Nanobody variants against a UPF0033 domain-containing protein

The surface we are looking at is mostly helical, with a stretch of loop at one side, and it mixes hydrophobic side chains with charged ones. It belongs to a UPF0033 domain-containing protein from Micrococcales, and the binder covering it is a nanobody. Every structure and every effect on binding here comes from computed models of the complex, and none is measured.

The target, possibly one domain of the full protein, reads: MNESPDLDARGLLCPLPVIRLARLARDLPPGSALLVLADDPAAESDIPAWARMRGHEVRLERRGGHTAYTVVLG

The starting nanobody, numbered sequentially along its chain, reads: EVQLVESGGGLVQPGRSLTLSCAASGFEGPILLSGWYRQAPGKQRELVAAIFLLRPIYADSVKGRFTISRDNAKNSIYLQMNSLRPEDTALYYCAAIDFETGDDYWGQGTQVTVSS

Structure prediction before any mutation:
């Protein structure tokens, strides 16, 4: 059940979802799993691109009205 | 040490063009958000154009008129400003934002004034 995301970035536009996610990830150890919600279409390319550049894993699931990202820190 | 040095500002007439340049030095790795912000008198600093995760992004007010580019060999970021309008008058800052560490790097700014 993912009703309480680690980052709720719905309503935020590029570049803010990635900035907020990166700030949150900075303070967490490798292996941490984060649930992120965002509705900006740009996040569907930006979050995976950021994760790839930083060695994190990401899965996304579209939920009608927003997308949920499960990010596992590397 | 990180340094950003802007150049290319000036006084120009409406409809004319300017190119701003920003020479960067002292960075150890890729900065994933870098570009140009501006601040007009009495207003808050706003994003103009940036390279974000290797792709350009633009404020709505400048789309189609301004083009950002990067020359990695020269560690430089350029802003081509076409069809300038009086409302583009502002102090333009080159910025590199390490949004992961929270470190922000800013130049001293270069003035662009668009007036008859």
């Amino acid at each position: 059940m993912n009703e309480s995301p680690d980052l709720d970035a719905r309503g935020l536009l590029c570049p803010l979802p990635v900035i907020r996610l990166a700030r949150l990830a900075r303070d967490l150890p490798p292996g941490s799993a984060l649930l992120v919600l965002a509705d900006d279409p740009a996040a569907e390319s930006d979050i995976p691109a950021w994760a790839r550049m930083r060695g994190h894993e990401v899965r996304l699931e579209r939920r009608g009205g927003h997308t949920a990202y499960t990010v596992v820190l590397g | 040490e990180v340094q950003l040095v802007e150049s290319g500002g000036g006084l120009v007439q409406p409809g004319r063009s300017l190119t701003l340049s920003c020479a960067a030095s002292g960075f150890e790795g890729p900065i994933l958000l870098s570009g140009w912000y501006r601040q007009a008198p009495g207003k808050q600093r706003e994003l103009v154009a940036a390279i974000f995760l290797l792709r350009p992004i633009y404020a709505d007010s400048v789309k189609g008129r301004f083009t950002i580019s990067r020359d990695n060999a020269k560690n430089s970021i350029y802003l081509q400003m076409n069809s300038l309008r009086p409302e583009d008058t502002a102090l333009y800052y080159c910025a590199a934002i390490d949004f992961e560490t929270g470190d922000d790097y800013w130049g001293q700014g270069t003035q662009v004034t668009v007036s008859s």

In the binder's CDR2, F52, L53 and I57 together cover target C14, P15, V18, D46 and W50, while R55 pairs with target D46. Binder L54 and, from CDR1, L32 rest on target M53. In CDR3, F99, E100 and T101 reach a region that includes target R23, R26 and R54. Each trial makes one change to the best binder so far, which we call the parent.

1. We begin with L to Y at position 32, where the leucine rests on target M53. Seemingly, this variant's predicted affinity is lower than the parent's, so leucine stays. The model gives no reliable placement, and we have no new contacts to read. A rigid aromatic ring may be too bulky here.

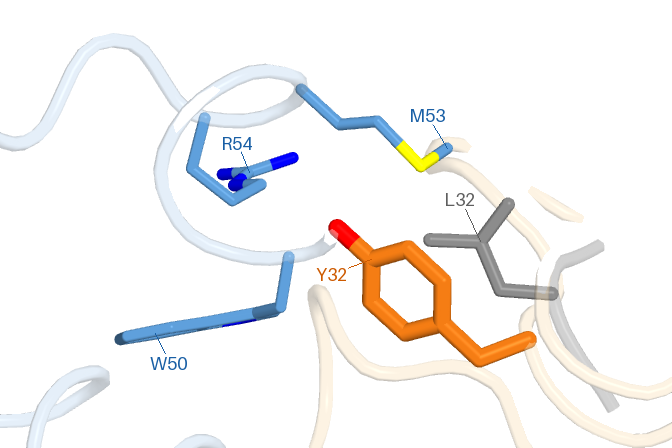
L to Y at position 32, old side chain gray and new one orange, with target W50, M53 and R54 in blue. In every panel, a dashed line is a polar contact in that particular model; the text counts only contacts that most of the models share.

2. Next is R to K at position 55, whose arginine forms a salt bridge with target D46. When this change is applied, contact with the target is expected to weaken, and we keep arginine. The variant's pose is uncertain. Lysine preserves the charge, so arginine's reach and its forked hydrogen-bonding group probably matter.

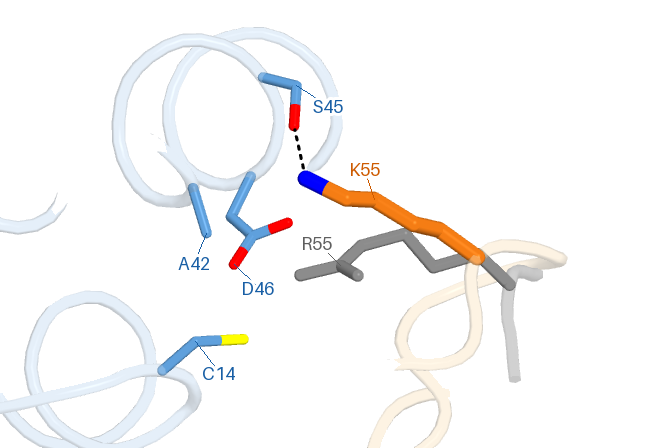
R to K at position 55, with target C14, A42, S45 and D46.

3. Now take F to M at position 52, where the ring lies against target C14, P15, V18 and D46. The modelled interaction suffers, and the parent stands. No trustworthy pose emerges, but a flexible chain plausibly covers this patch less well than a flat ring.

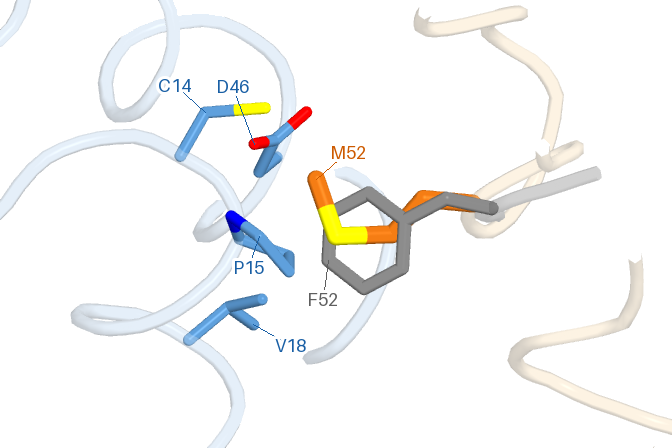
F to M at position 52, with target C14, P15, V18 and D46.

4. In CDR3 we try E to V at position 100. The glutamate touches target A22 and R54, forming a salt bridge with the latter and a hydrogen bond with target W50. In models of the complex, the variant binds far more favorably than the parent, and it takes over that role. Valine lies against target R54 and hydrogen-bonds to it through the backbone. Elsewhere, binder L32 gains target V18 and I19, and binder I97 replaces F99 against target I19. Giving up a salt bridge can pay, perhaps because burying a charge is costly and the loops now settle better onto hydrophobic surface.

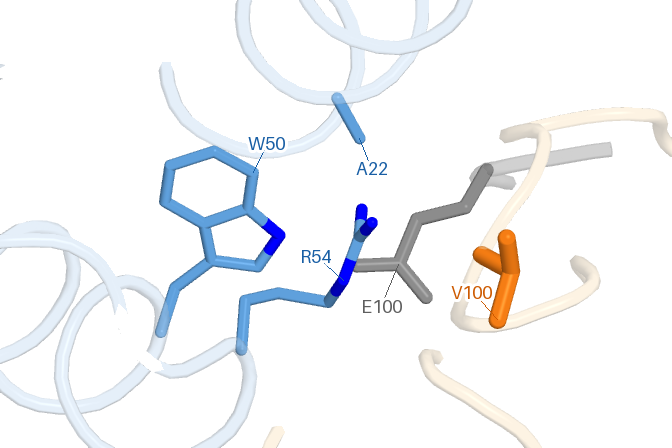
E to V at position 100, with target A22, W50 and R54.

5. With V100 carried forward, we make L to K at position 32, where leucine now touches target V18 and I19. With this change, the binder ends up binding much worse in the prediction, so we set it aside. There is no dependable pose, though the likely problem is a charge pressed against two hydrophobic side chains.

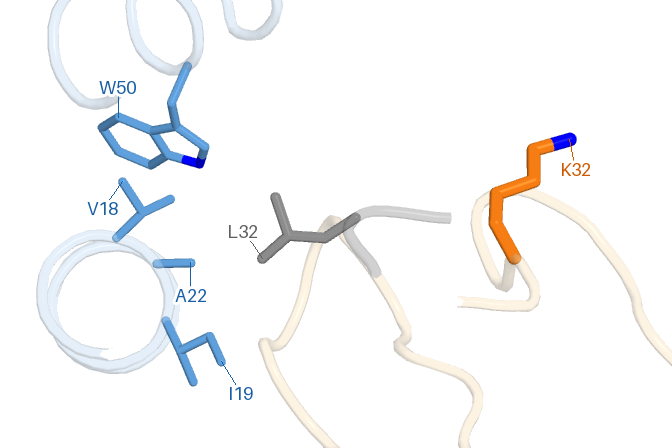
L to K at position 32, laid onto the parent's pose, with target V18, I19, A22 and W50.

6. Consider L to V at position 53, whose leucine sits against target D46 and W50. The variant's computed affinity appears far lower than the parent's, and leucine remains. The model cannot place this binder with confidence. Valine is shorter and branches closer to the backbone, so it may fall short of the tryptophan.

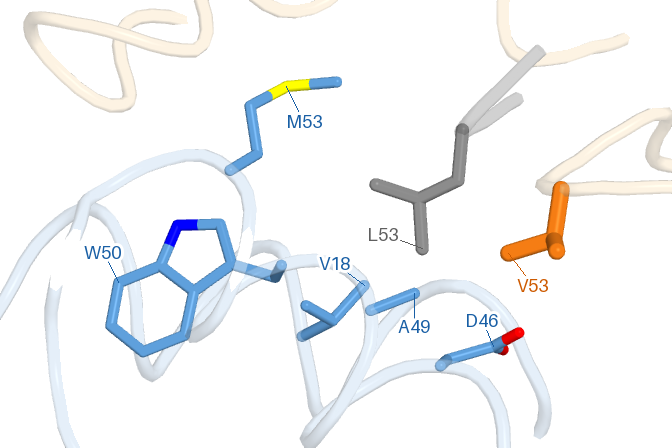
L to V at position 53, with target V18, D46, A49, W50 and M53.

7. This trial is F to V at position 52, where the ring still spans target C14, P15, V18 and D46. Once the change is made, predicted contact with the target weakens sharply, and the parent is retained. Valine reaches only target P15. Binder L53 picks up target A49, while binder L54 loses target M53. The small side chain apparently leaves most of the ring's patch uncovered.

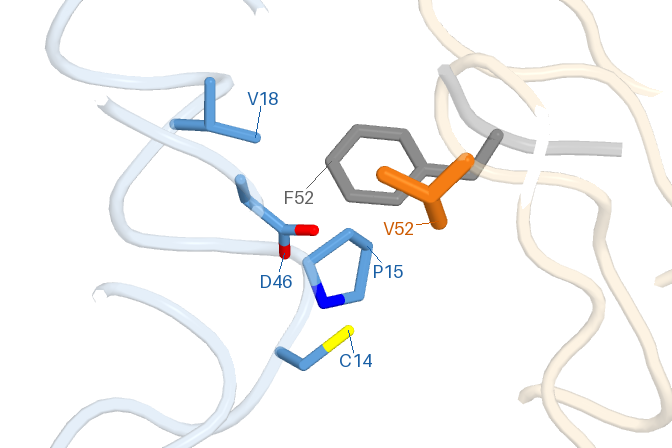
F to V at position 52, with target C14, P15, V18 and D46.

8. We move to I to W at position 57, where isoleucine leans on the target's loop at C14 and P15. The predicted interaction suffers badly, so we stay with isoleucine. Without a reliable pose, we can only suggest that the large indole crowds the loop.

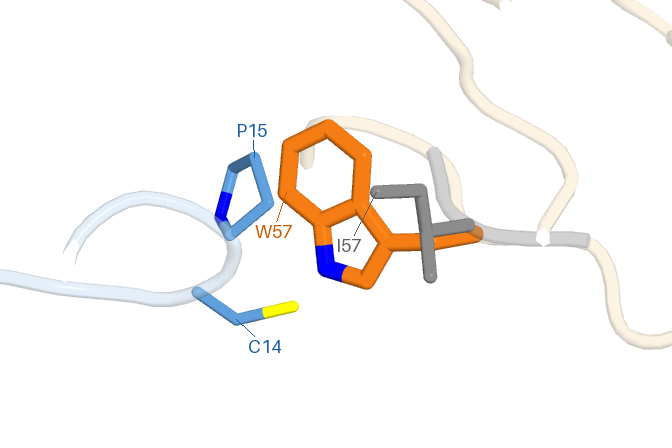
I to W at position 57, laid onto the parent's pose, with target C14 and P15.

9. At the same site comes I to E at position 57, again replacing the contact with target C14 and P15. In the modelled complex, this variant binds far less favorably than the parent and is dropped. Its placement is also unresolved. Taken with tryptophan, glutamate suggests that this spot suits a nonpolar side chain of moderate size.

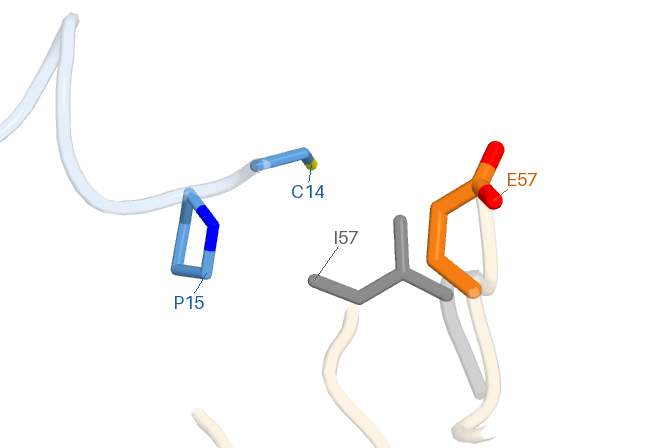
I to E at position 57, laid onto the parent's pose, with target C14 and P15.

10. Back in CDR3, we have G to V at position 102. The glycine makes a backbone hydrogen bond with target R23. As for this change, the binder is predicted to end up binding better, and it becomes the parent. Valine nestles against target A22, R23 and R26, with backbone hydrogen bonds to both arginines. Binder F99 gains a backbone hydrogen bond with target R54, although binder L32 eases away from target V18 and I19. Having a side chain against this helix probably outweighs that loss.

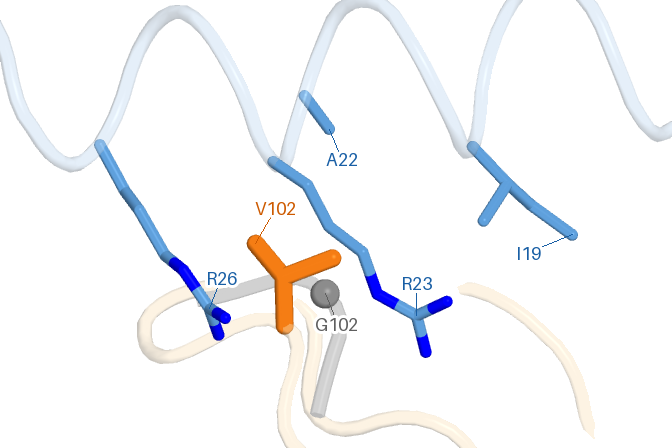
G to V at position 102, with target I19, A22, R23 and R26.

11. On the parent carrying V100 and V102, we try F to L at position 99. The phenylalanine contacts target W50, M53 and R54, with a backbone hydrogen bond to that arginine. Seemingly, the variant's modelled affinity is higher than the parent's, and we carry leucine forward. It keeps target M53 and R54 but loses the tryptophan and the hydrogen bond. Binder V100 trades its backbone bond with target R54 for close packing, binder L54 leaves target M53, and binder V102 loses its backbone bond with target R23. A smaller residue may seat the loop more comfortably, but these contacts do not clearly explain the gain.

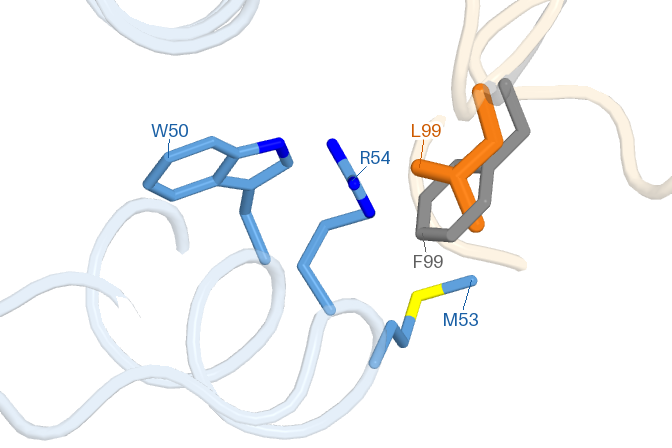
F to L at position 99, with target W50, M53 and R54.

12. In CDR1 we make L to M at position 33, where leucine touches target P15. When this change is applied, modelled contact with the target should persist essentially unchanged, so the parent stays. Methionine touches the same proline, and binder L53 adds target V18. Either hydrophobic chain seems able to do this job.

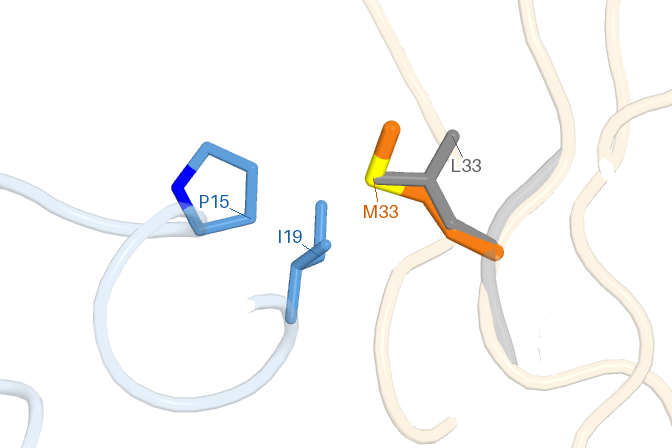
L to M at position 33, with target P15 and I19.

13. Also in CDR1 is E to T at position 28, where glutamate has no consistent contact with the target. The computed interaction is largely unaffected, and we keep the parent. Threonine finds no lasting partner either, presumably because this position lies outside the interface.

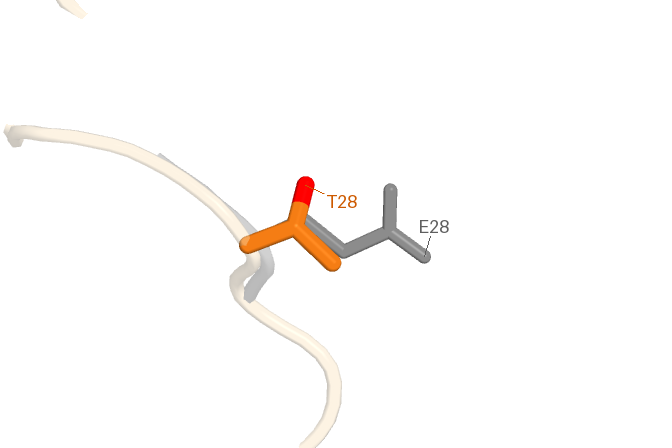
E to T at position 28, with no target residue near enough to draw.

14. Now comes L to I at position 32. In this parent, leucine only grazes target V18, I19, A22 and W50. In the predicted complex, the variant binds less favorably than the parent, so leucine is kept. Isoleucine settles against target I19, and binder L53 gains target V18. These added contacts do not account for the decline, though branching next to the backbone may sit awkwardly in the loop.

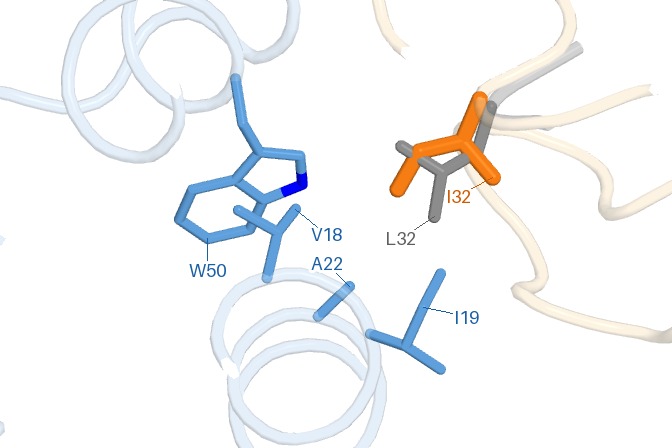
L to I at position 32, with target V18, I19, A22 and W50.

15. We revisit L to V at position 53 on the current parent, where leucine still meets target D46 and W50. With this change, the binder ends up with much worse predicted binding, and the parent holds. This time we can read the contacts: valine touches target M53 and neither of leucine's partners. That supports the idea that reach matters here.

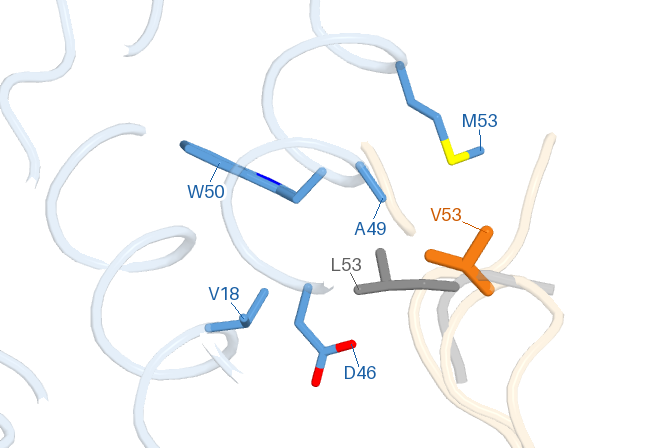
L to V at position 53, with target V18, D46, A49, W50 and M53.

16. We also revisit F to M at position 52, with the ring on target C14, P15, V18 and D46. The variant's predicted affinity looks far lower than the parent's, and phenylalanine stays. Methionine loses target V18 while keeping the others, and binder L53 gains target A49 and M53. Both replacements tried at position 52 give up V18, which suggests that the ring's breadth is needed to bridge the target's loop and helix.

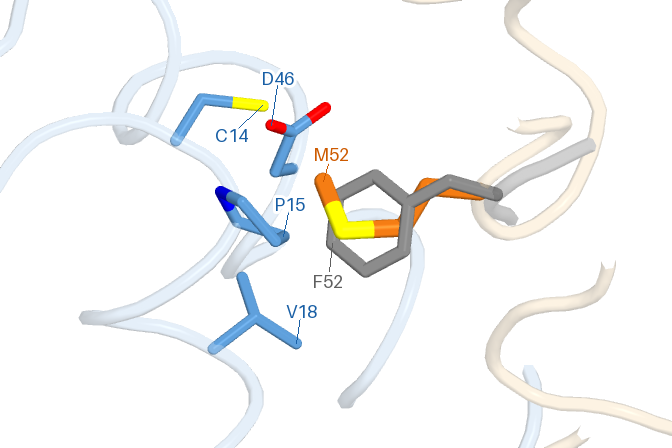
F to M at position 52, with target C14, P15, V18 and D46.

17. Take V to A at position 102, where valine lies against target A22, R23 and R26. When this change is applied, contact with the target is expected to stay about the same, and valine is retained. Alanine touches the same residues and makes backbone hydrogen bonds with both arginines, while binder L32 regains target V18. A single methyl group may supply most of what glycine lacks.

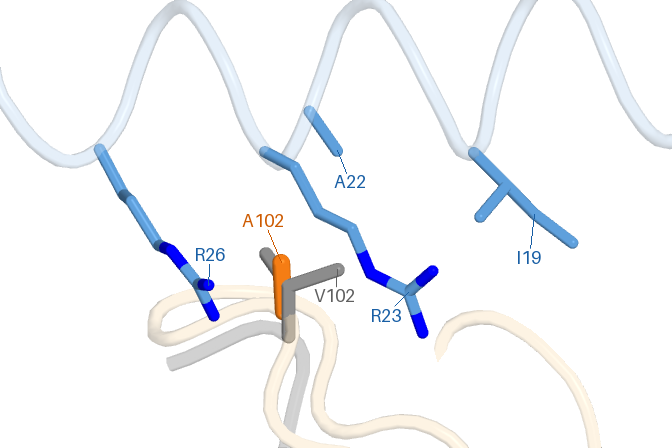
V to A at position 102, with target I19, A22, R23 and R26.

The best design in the series is therefore the one from trial 11, combining E to V at position 100, G to V at position 102 and F to L at position 99. It is predicted to bind far better than the starting nanobody, and its interface is modelled with confidence.

Its sequence is: EVQLVESGGGLVQPGRSLTLSCAASGFEGPILLSGWYRQAPGKQRELVAAIFLLRPIYADSVKGRFTISRDNAKNSIYLQMNSLRPEDTALYYCAAIDLVTVDDYWGQGTQVTVSS

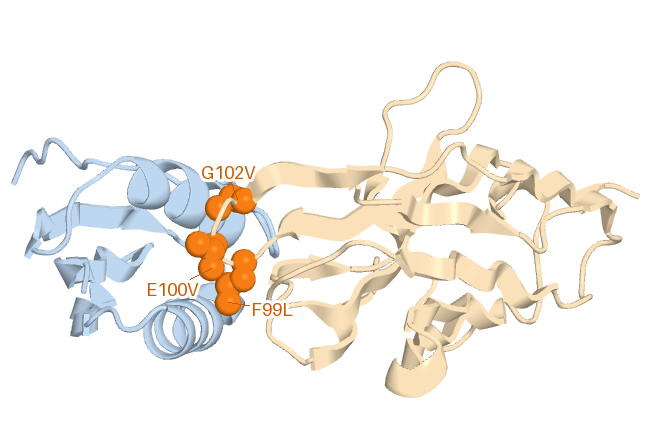
The whole final complex, with the target pale blue, the binder pale orange and side chains that differ from the start as orange spheres.

So what does this target want from a binder? In CDR2, the predictions favor a broad aromatic ring at position 52 across target C14, P15, V18 and D46, and leucine's reach at position 53 toward target W50. They also favor arginine at position 55 opposite target D46, and a medium-sized nonpolar residue such as isoleucine at position 57 against the target's loop.

In CDR3, they favor modest hydrophobic side chains, even beside arginines: leucine at position 99 on target M53 and R54, valine at position 100 on target R54, and valine or alanine at position 102 on target A22, R23 and R26. Binder D103 and D104 form salt bridges with target R26 and R23 in the final model, though no trial tests them. In CDR1, leucine is preferred to every alternative tried at position 32, while position 33 accepts leucine or methionine and position 28 accepts glutamate or threonine.

The models argue against removing the ring at binder position 52, shortening 53, putting lysine at 55, or bringing charge or aromatic bulk to 32 and 57. They also disfavor glutamate at 100, despite its salt bridge, and leaving 102 without a side chain.